Side-chain replacements in a minibinder against an OsmC family peroxiredoxin

The target was an OsmC family peroxiredoxin from Acidobacteriota. Its site was a largely helical surface on which small nonpolar side chains lay among several arginines.

Target sequence: MTTVILGKSSGAAATSAGRREQRHRTDRNFDVSTIFKAVIEHVTHTTSKATVRTHTFLVDRAVAKGGLDLGPAGGEYMPVSLGGCFTSHLLAAIRAREAKVTNVRVAVTGTLDGAPERFTAFTMDVSAECQDPELVRKLITIAGRACQVLNTLRHVVPIAITYEGSPVELTEAAAAR

Starting minibinder, 63 residues: MSEDDFYSRLKDMSDDDLEAGVRLLFFLEARGYTNADFNDPKSPAHQRMEAYLRAVAEARAAA

Predicted complex (target, then binder):
Amino acid sequence: MTTVILGKSSGAAATSAGRREQRHRTDRNFDVSTIFKAVIEHVTHTTSKATVRTHTFLVDRAVAKGGLDLGPAGGEYMPVSLGGCFTSHLLAAIRAREAKVTNVRVAVTGTLDGAPERFTAFTMDVSAECQDPELVRKLITIAGRACQVLNTLRHVVPIAITYEGSPVELTEAAAAR
Amino acid sequence: MSEDDFYSRLKDMSDDDLEAGVRLLFFLEARGYTNADFNDPKSPAHQRMEAYLRAVAEARAAA
């Protein structure tokens, strides 16, 4: 129903290179969704190669499971995705507040259980150096509510977050909905 | 304004307004906008960033 006529004029001032890049993305309208893409191609019986934009990395099975251990198992990328998404938002919140926070580490576990097997729980253990731990707890809350991977998973699996061993509760999503 | 400038404008905002501002920046970057777009006053990304900052300032003045 919404006309896109005004949205098409958004690139009128862009340089020729900028116009080409925006035309390449085909999405100059804030109303459309963003798509993440990965291509997975087999390499051996157990090894595959993932390509995400310009980045490539391997997926494999452990040697004990008959693989070559040339990369994490596919399921191991779940904690990487959750932790990476959360950490990016935490670092952005730290930057935005100009908080004096250093040595950020986020350790993520995912528990596999059940039949058929699925992730039944995640934990994210955050450590960081700051003279104001209550500020860090607020920044963690901001990051957790903004993290799209966490927002996707939290409705189907428990996710526990701690800072320096103490729980951080995510009581509500920010006005993102 | 640049990404760095936008971050610095969020520094003293409420937790909710800072969170929304950072989310807006991630939203724009996920759609492929860059600092060139953020610095171009005719770019929709620039205009969206400025509209956000103006809305926060107006809400603060009304409170």

All structures and changes in binding were predicted by computation, and none was checked experimentally. Each step modified the parent sequence, meaning the best design up to that point, and was compared with it. Replaced residues always belong to the binder.

Step 1 made Arg23Gln in helix 2, where the arginine only grazed target Ala174 and Ala176. In this variant, predicted recognition of the target was poorer than in the parent sequence. No reliable pose emerged, and the arginine's slight contacts did not explain the loss.

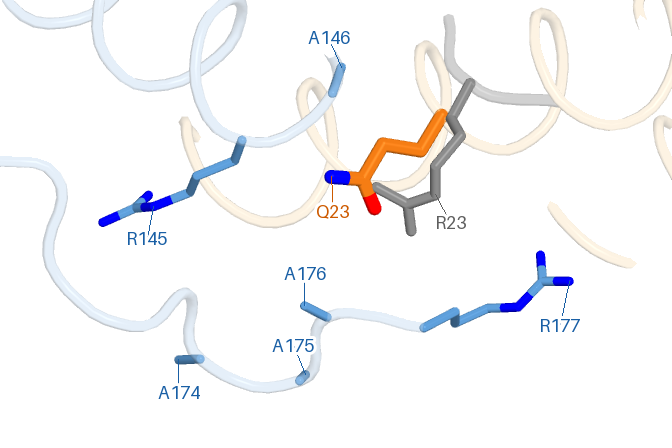
Arg23Gln near target Arg145, Ala146, Ala174 and Ala176, with the old side chain gray, the new one orange and target residues blue. The close-ups each come from a single predicted structure, whose polar contacts are dashed; the text follows the consensus of the predictions, so the two can differ.

Step 2 made Arg31Gln in helix 2, where the arginine hydrogen-bonded to target Thr34 and the backbone of target Val32. Once it was made, the modelled interaction was strengthened, and the replacement was kept. Gln31 retained the Thr34 bond, and a shift in pose brought binder Arg23 against target Ala146. A shorter, neutral side chain may have suited this arginine-rich site better.

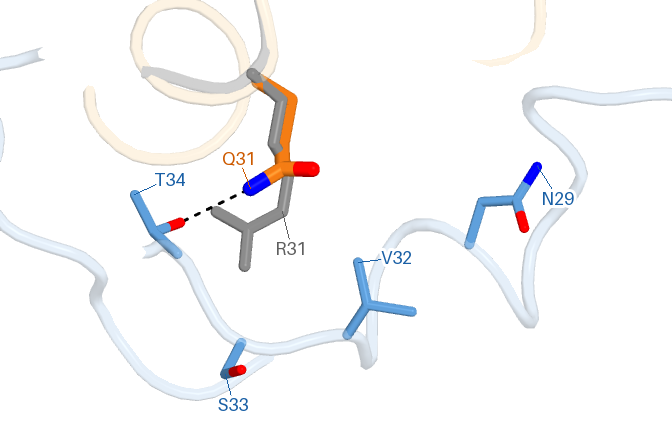
Arg31Gln near target Val32 and Thr34, with the old binder superposed on the new pose.

Step 3 made Lys11Ser in helix 1. The lysine lay against target Glu98 in a salt bridge, and its backbone hydrogen-bonded to target Arg97. The variant was expected to bind far less tightly than the parent sequence. It could not be placed with confidence, plausibly because serine lacks the reach and charge to pair with the glutamate.

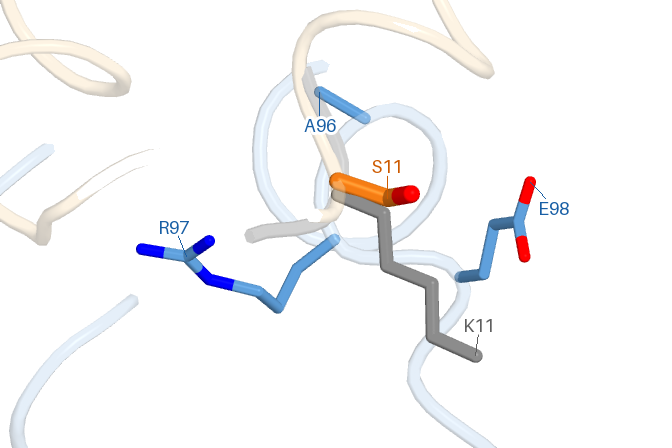
Lys11Ser near target Ala96, Arg97 and Glu98.

Step 4 repeated Arg23Gln, with the arginine now resting on target Ala146. Predicted binding went down. Glutamine still touched that alanine in a shifted pose, so the contacts left the decline unexplained.

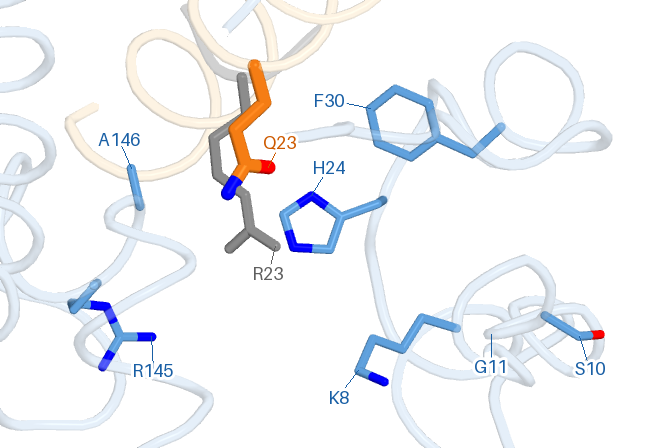
Arg23Gln near target Arg145 and Ala146.

Step 5 made Val22Leu/Asn35Asp. Val22 in helix 2 touched target Ala92, whereas Asn35 in helix 3 had no stable contact. Here the pair raised predicted binding, and both were carried forward. Leu22 covered target Ala92 and Ala93, while Asp35 remained unengaged. As the pose moved, the backbone of binder Leu10 hydrogen-bonded to target Arg97, and binder Arg23 to the backbone of target Arg145; binder Leu18 left target Ala93, and binder Glu19 left target Ile142. Leucine may have filled the space over the alanines better, but neither replacement was tested alone.

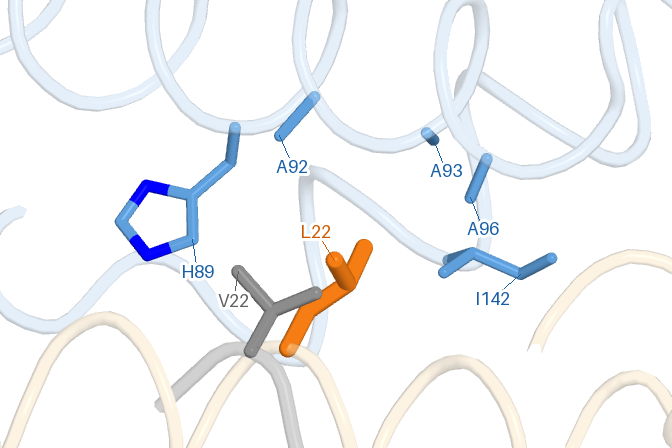
Val22Leu near target His89, Ala92 and Ala93.

Step 6 made Arg23Gln again, now that the arginine both touched target Ala146 and bonded to the backbone of target Arg145. Computed recognition was poorer than in the parent sequence. Gln23 kept only the packing, and binder Leu10 lost its bond to target Arg97. These losses may have outweighed new contacts of binder Glu19 with target Ile142 and binder Leu22 with target Ala96.

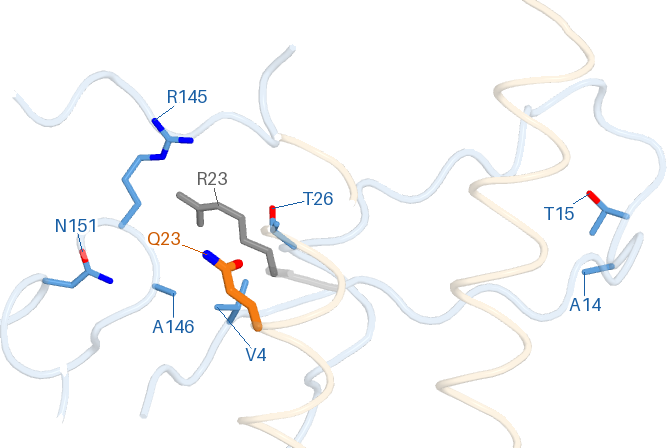
Arg23Gln near target Arg145, Ala146 and Asn151.

Step 7 made Glu19Val in helix 2, where the glutamate lay against target Arg145 and Ala146. With this change the predicted interaction was strengthened, and valine entered the parent sequence. Val19 kept both contacts and added target Ile142, suggesting that a compact nonpolar side chain suited this patch better than a carboxylate.

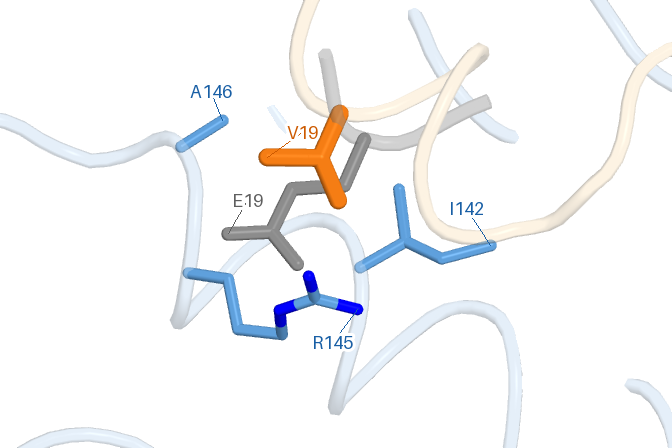
Glu19Val near target Ile142, Arg145 and Ala146.

Step 8 made Glu29Tyr/Gln31Tyr in helix 2. Glu29 brushed target Lys8, and Gln31 hydrogen-bonded to target Thr34. The variant was predicted to bind much less tightly than the parent sequence and had no dependable pose. The aromatic rings may have crowded this end of the helix, although their effects could not be separated.

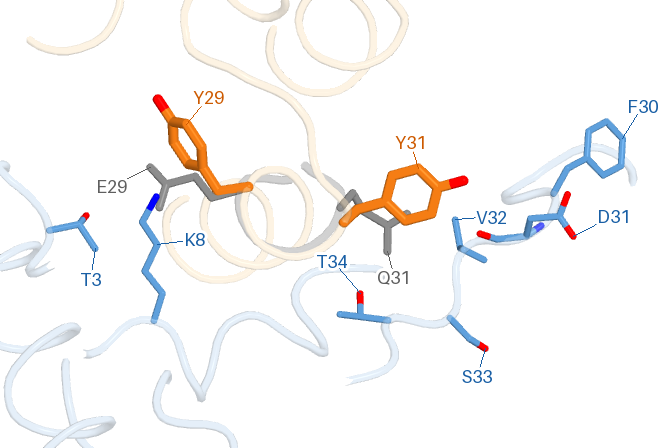
Glu29Tyr/Gln31Tyr superposed on the earlier pose, near target Lys8, Val32 and Thr34.

Step 9 made Asp15Ile/Leu25Val, also in helix 2. Asp15 formed a salt bridge with target Arg97 and touched target Ile142, while Leu25 had no persistent target contact. Computed binding went down sharply, and the pose was uncertain. Loss of the salt bridge was a plausible cause, but valine, a poorer helix former than leucine, could also have contributed.

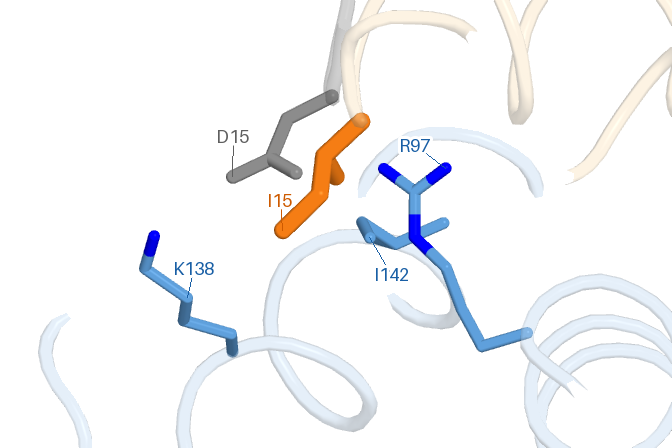
Asp15Ile superposed on the earlier pose, near target Arg97, Lys138 and Ile142.

Step 10 made Met13Leu in the loop before helix 2, where the methionine backbone hydrogen-bonded to target Arg97. Here the replacement raised predicted binding and was retained. The bond persisted in an altered pose. Binder Asp5 took over from Glu3 and Asp4 in pairing with target Arg95, and binder Ser8 hydrogen-bonded to target Glu98. Target Arg97 gained packing from binder Lys11 but lost its bond to binder Leu10. The benefit was probably indirect, perhaps through a change in how the loop sat.

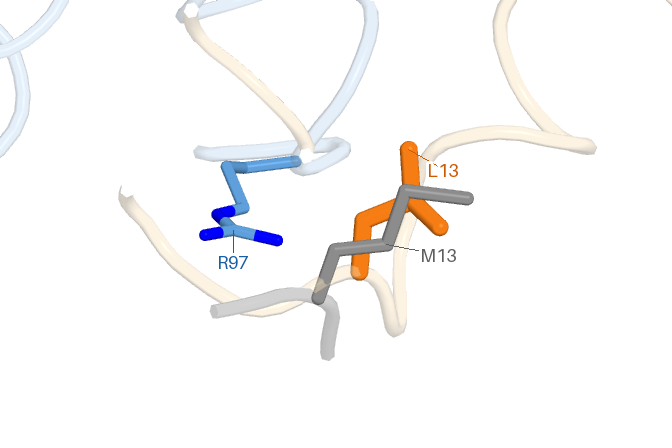
Met13Leu near target Arg97, with the old binder superposed on the new pose.

Step 11 made Asp15Gln, with the aspartate still paired with target Arg97 and touching target Ile142. In this variant, predicted recognition was far poorer than in the parent sequence. No trustworthy pose was found. Because glutamine is polar but neutral and longer, the result suggested a need for aspartate's charge, its short reach, or both.

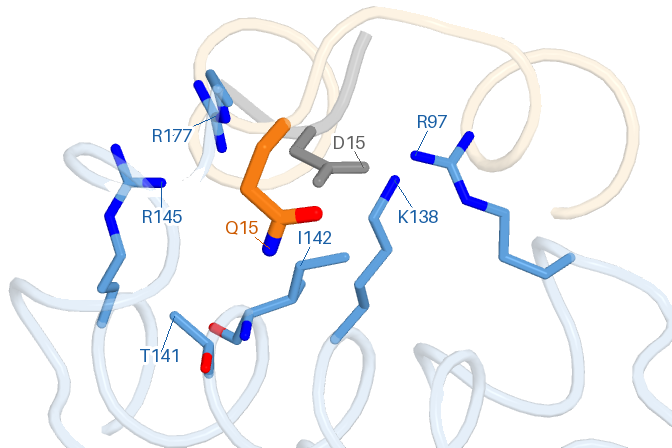
Asp15Gln superposed on the earlier pose, near target Arg97, Lys138 and Ile142.

Step 12 made Arg23Glu, replacing the arginine that engaged target Ala146 and the backbone of target Arg145. Once it was made, the modelled interaction was roughly preserved, and the parent sequence was left unchanged. Glu23 kept only the alanine contact, so neither the hydrogen bond nor the positive charge appeared essential. Attraction to nearby target arginines, weaker for neutral glutamine, may have compensated.

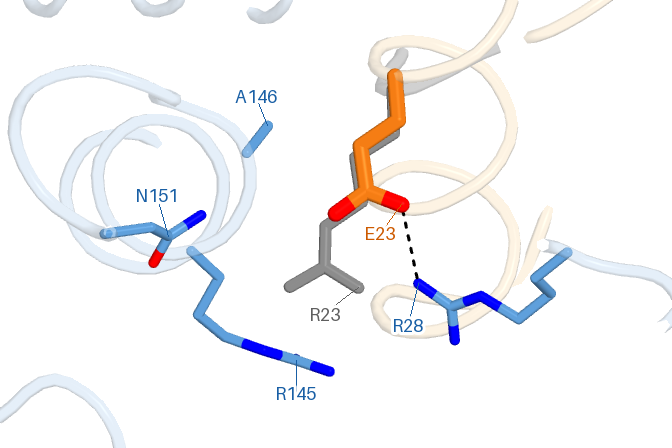
Arg23Glu near target Arg28, Arg145 and Ala146.

Step 13 made Phe27Leu in helix 2, where the ring rested on target Asn29. The variant was expected to bind about as well as the parent sequence and was not adopted. Leu27 only skimmed target Val32 and Thr34, which suggested that the ring's contact contributed little.

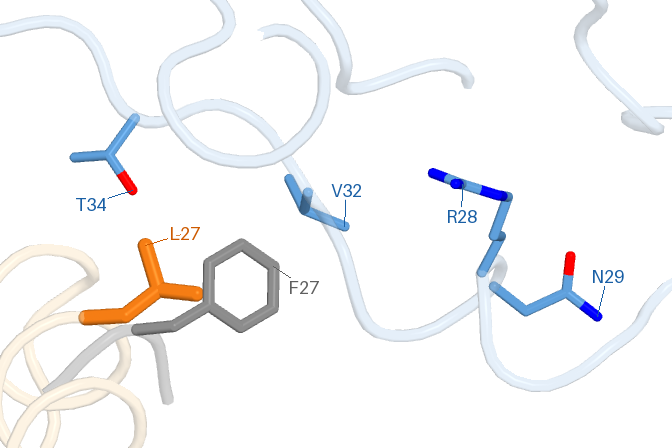
Phe27Leu near target Asn29, Val32 and Thr34.

Step 14 made Ser8Ala in helix 1, where the serine hydrogen-bonded to target Glu98. Predicted binding stayed about level, and serine was retained. Ala8 scarcely reached the glutamate, so the bond seemed dispensable.

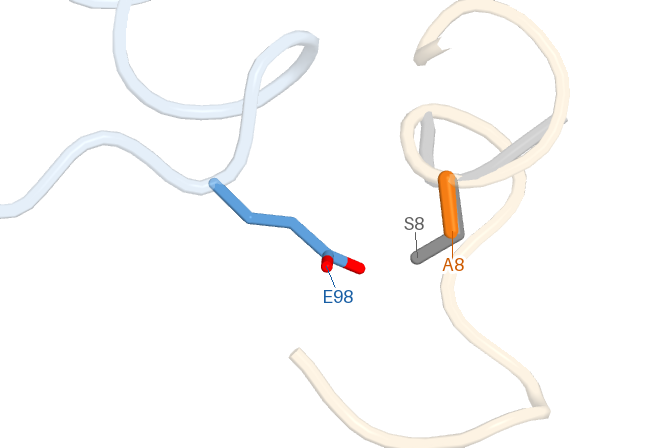
Ser8Ala near target Glu98, with the old binder superposed on the new pose.

Step 15 made Tyr7Leu/Tyr33Phe. Tyr7 in helix 1 lay across target Ala92, Arg95 and Ala96, while the loop residue Tyr33 had no stable contact. Here the pair lowered computed binding. Leu7 no longer reached target Ala92, although Phe33 met target Phe30. Binder Glu3 and Asp4 displaced Asp5 at target Arg95, binder Ser8 left target Glu98, and binder Leu10 exchanged packing on target Ala96 for a backbone bond to target Arg97. Reduced coverage of the alanines may have been responsible, but neither replacement was isolated.

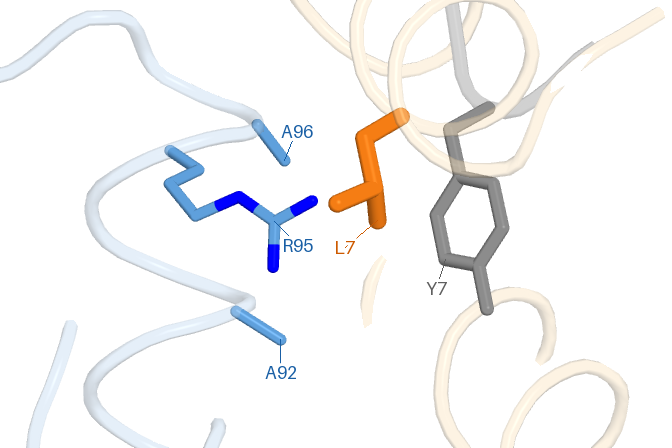
Tyr7Leu near target Ala92, Arg95 and Ala96.

Step 16 made Asp37Lys in helix 3, at a position without lasting target contact. Modelled recognition was poorer than in the parent sequence. Lys37 was likewise unengaged, and binder Leu24 gained contact with target Phe30. The contacts did not explain the loss, although added positive charge may be unfavorable near a basic surface.

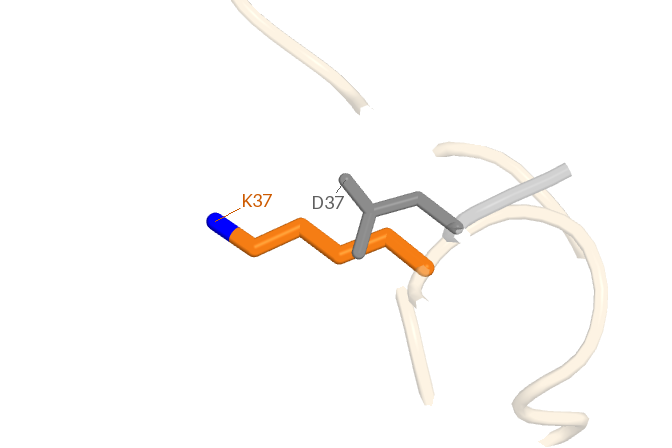
Asp37Lys, with the old binder superposed on the new pose and no target residue near enough to draw.

Step 17 made Arg23Phe, with the arginine still engaging target Ala146 and the backbone of target Arg145. With phenylalanine in place, the predicted interaction was severely undermined. Phe23 kept only the alanine contact, as the tolerated glutamate had, so the likelier difficulty was a rigid nonpolar ring in polar surroundings.

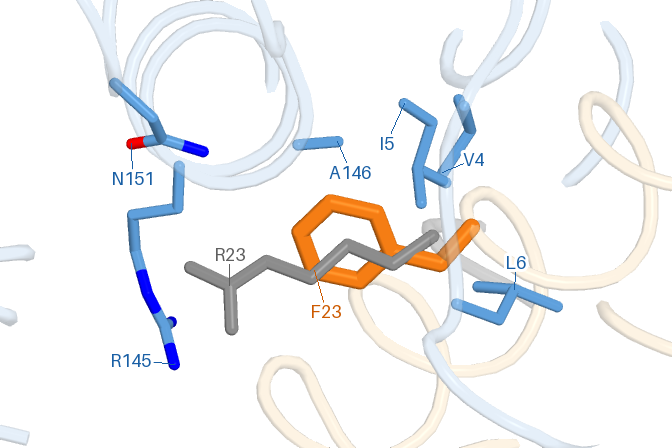
Arg23Phe near target Arg145, Ala146 and Asn151.

Step 18 made Asp35Glu in helix 3, where the aspartate had by then formed a salt bridge with target Arg95. The variant was predicted to bind about as tightly as the parent sequence, which was kept. Glu35 preserved the bridge, suggesting that either acid could span the gap.

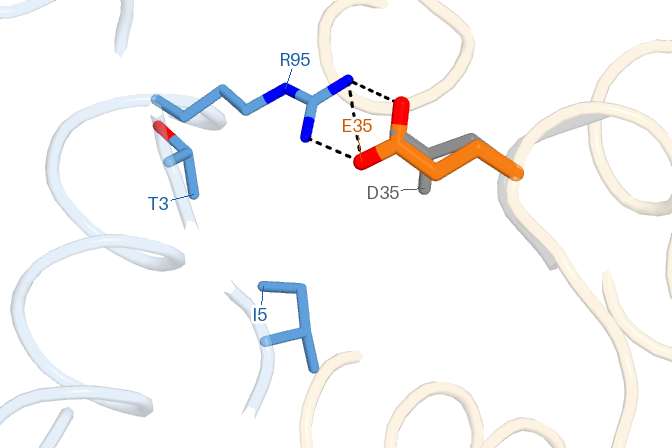
Asp35Glu near target Arg95, with the old binder superposed on the new pose.

Step 19 made Ser8His, replacing the serine bonded to target Glu98. Computed binding stayed essentially where it was, and histidine was not adopted. His8 also bonded to the glutamate, and binder Leu18 gained contact with target Ala96. Together with the alanine result, this pointed to a permissive position.

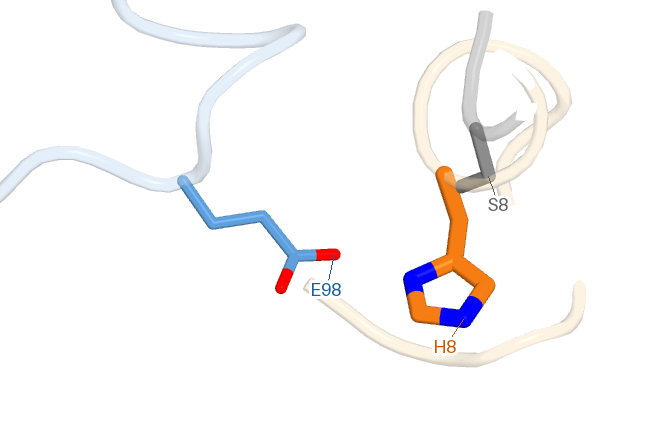
Ser8His near target Glu98.

The best design overall carried Met13Leu/Glu19Val/Val22Leu/Arg31Gln/Asn35Asp. It was predicted to bind far better than the starting design, with a confidently modelled interface.

Final sequence: MSEDDFYSRLKDLSDDDLVAGLRLLFFLEAQGYTDADFNDPKSPAHQRMEAYLRAVAEARAAA

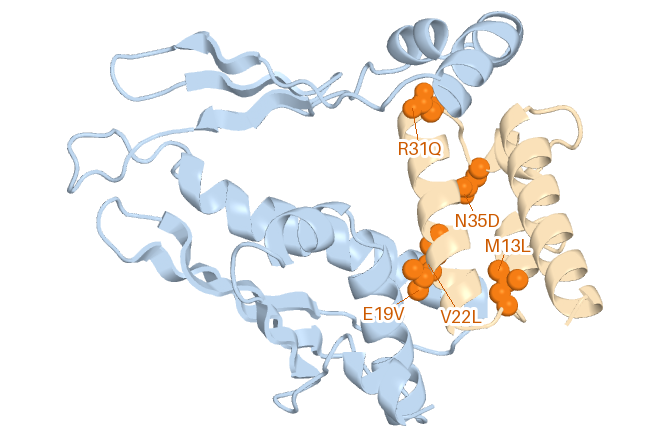
The final complex, with the target pale blue, the binder pale orange and side chains that differ from the start as orange spheres.

Taken together, the predictions favored a nonpolar binder face bordered by complementary charges. Binder Tyr7, Leu10, Leu22 and Phe26 covered the target helix from Ser88 to Ala96, while binder Leu18 and Val19 met target Ile142. Valine was preferred to glutamate at position 19, whereas support for Leu22 and Tyr7 came only from paired replacements. The clearest charge requirements were binder Asp15 opposite target Arg97 and binder Lys11 opposite target Glu98. Binder Asp5 and either acid at position 35 paired with target Arg95, and binder Asp16 with target Arg145.

Elsewhere in the binder, the predictions favored leucine over methionine at position 13, glutamine over arginine at 31, and arginine or glutamate at 23, while positions 8 and 27 tolerated the replacements tried. They argued against neutral residues at 11 or 15, glutamine and especially phenylalanine at 23, lysine at 37, and the combinations Glu29Tyr/Gln31Tyr and Tyr7Leu/Tyr33Phe.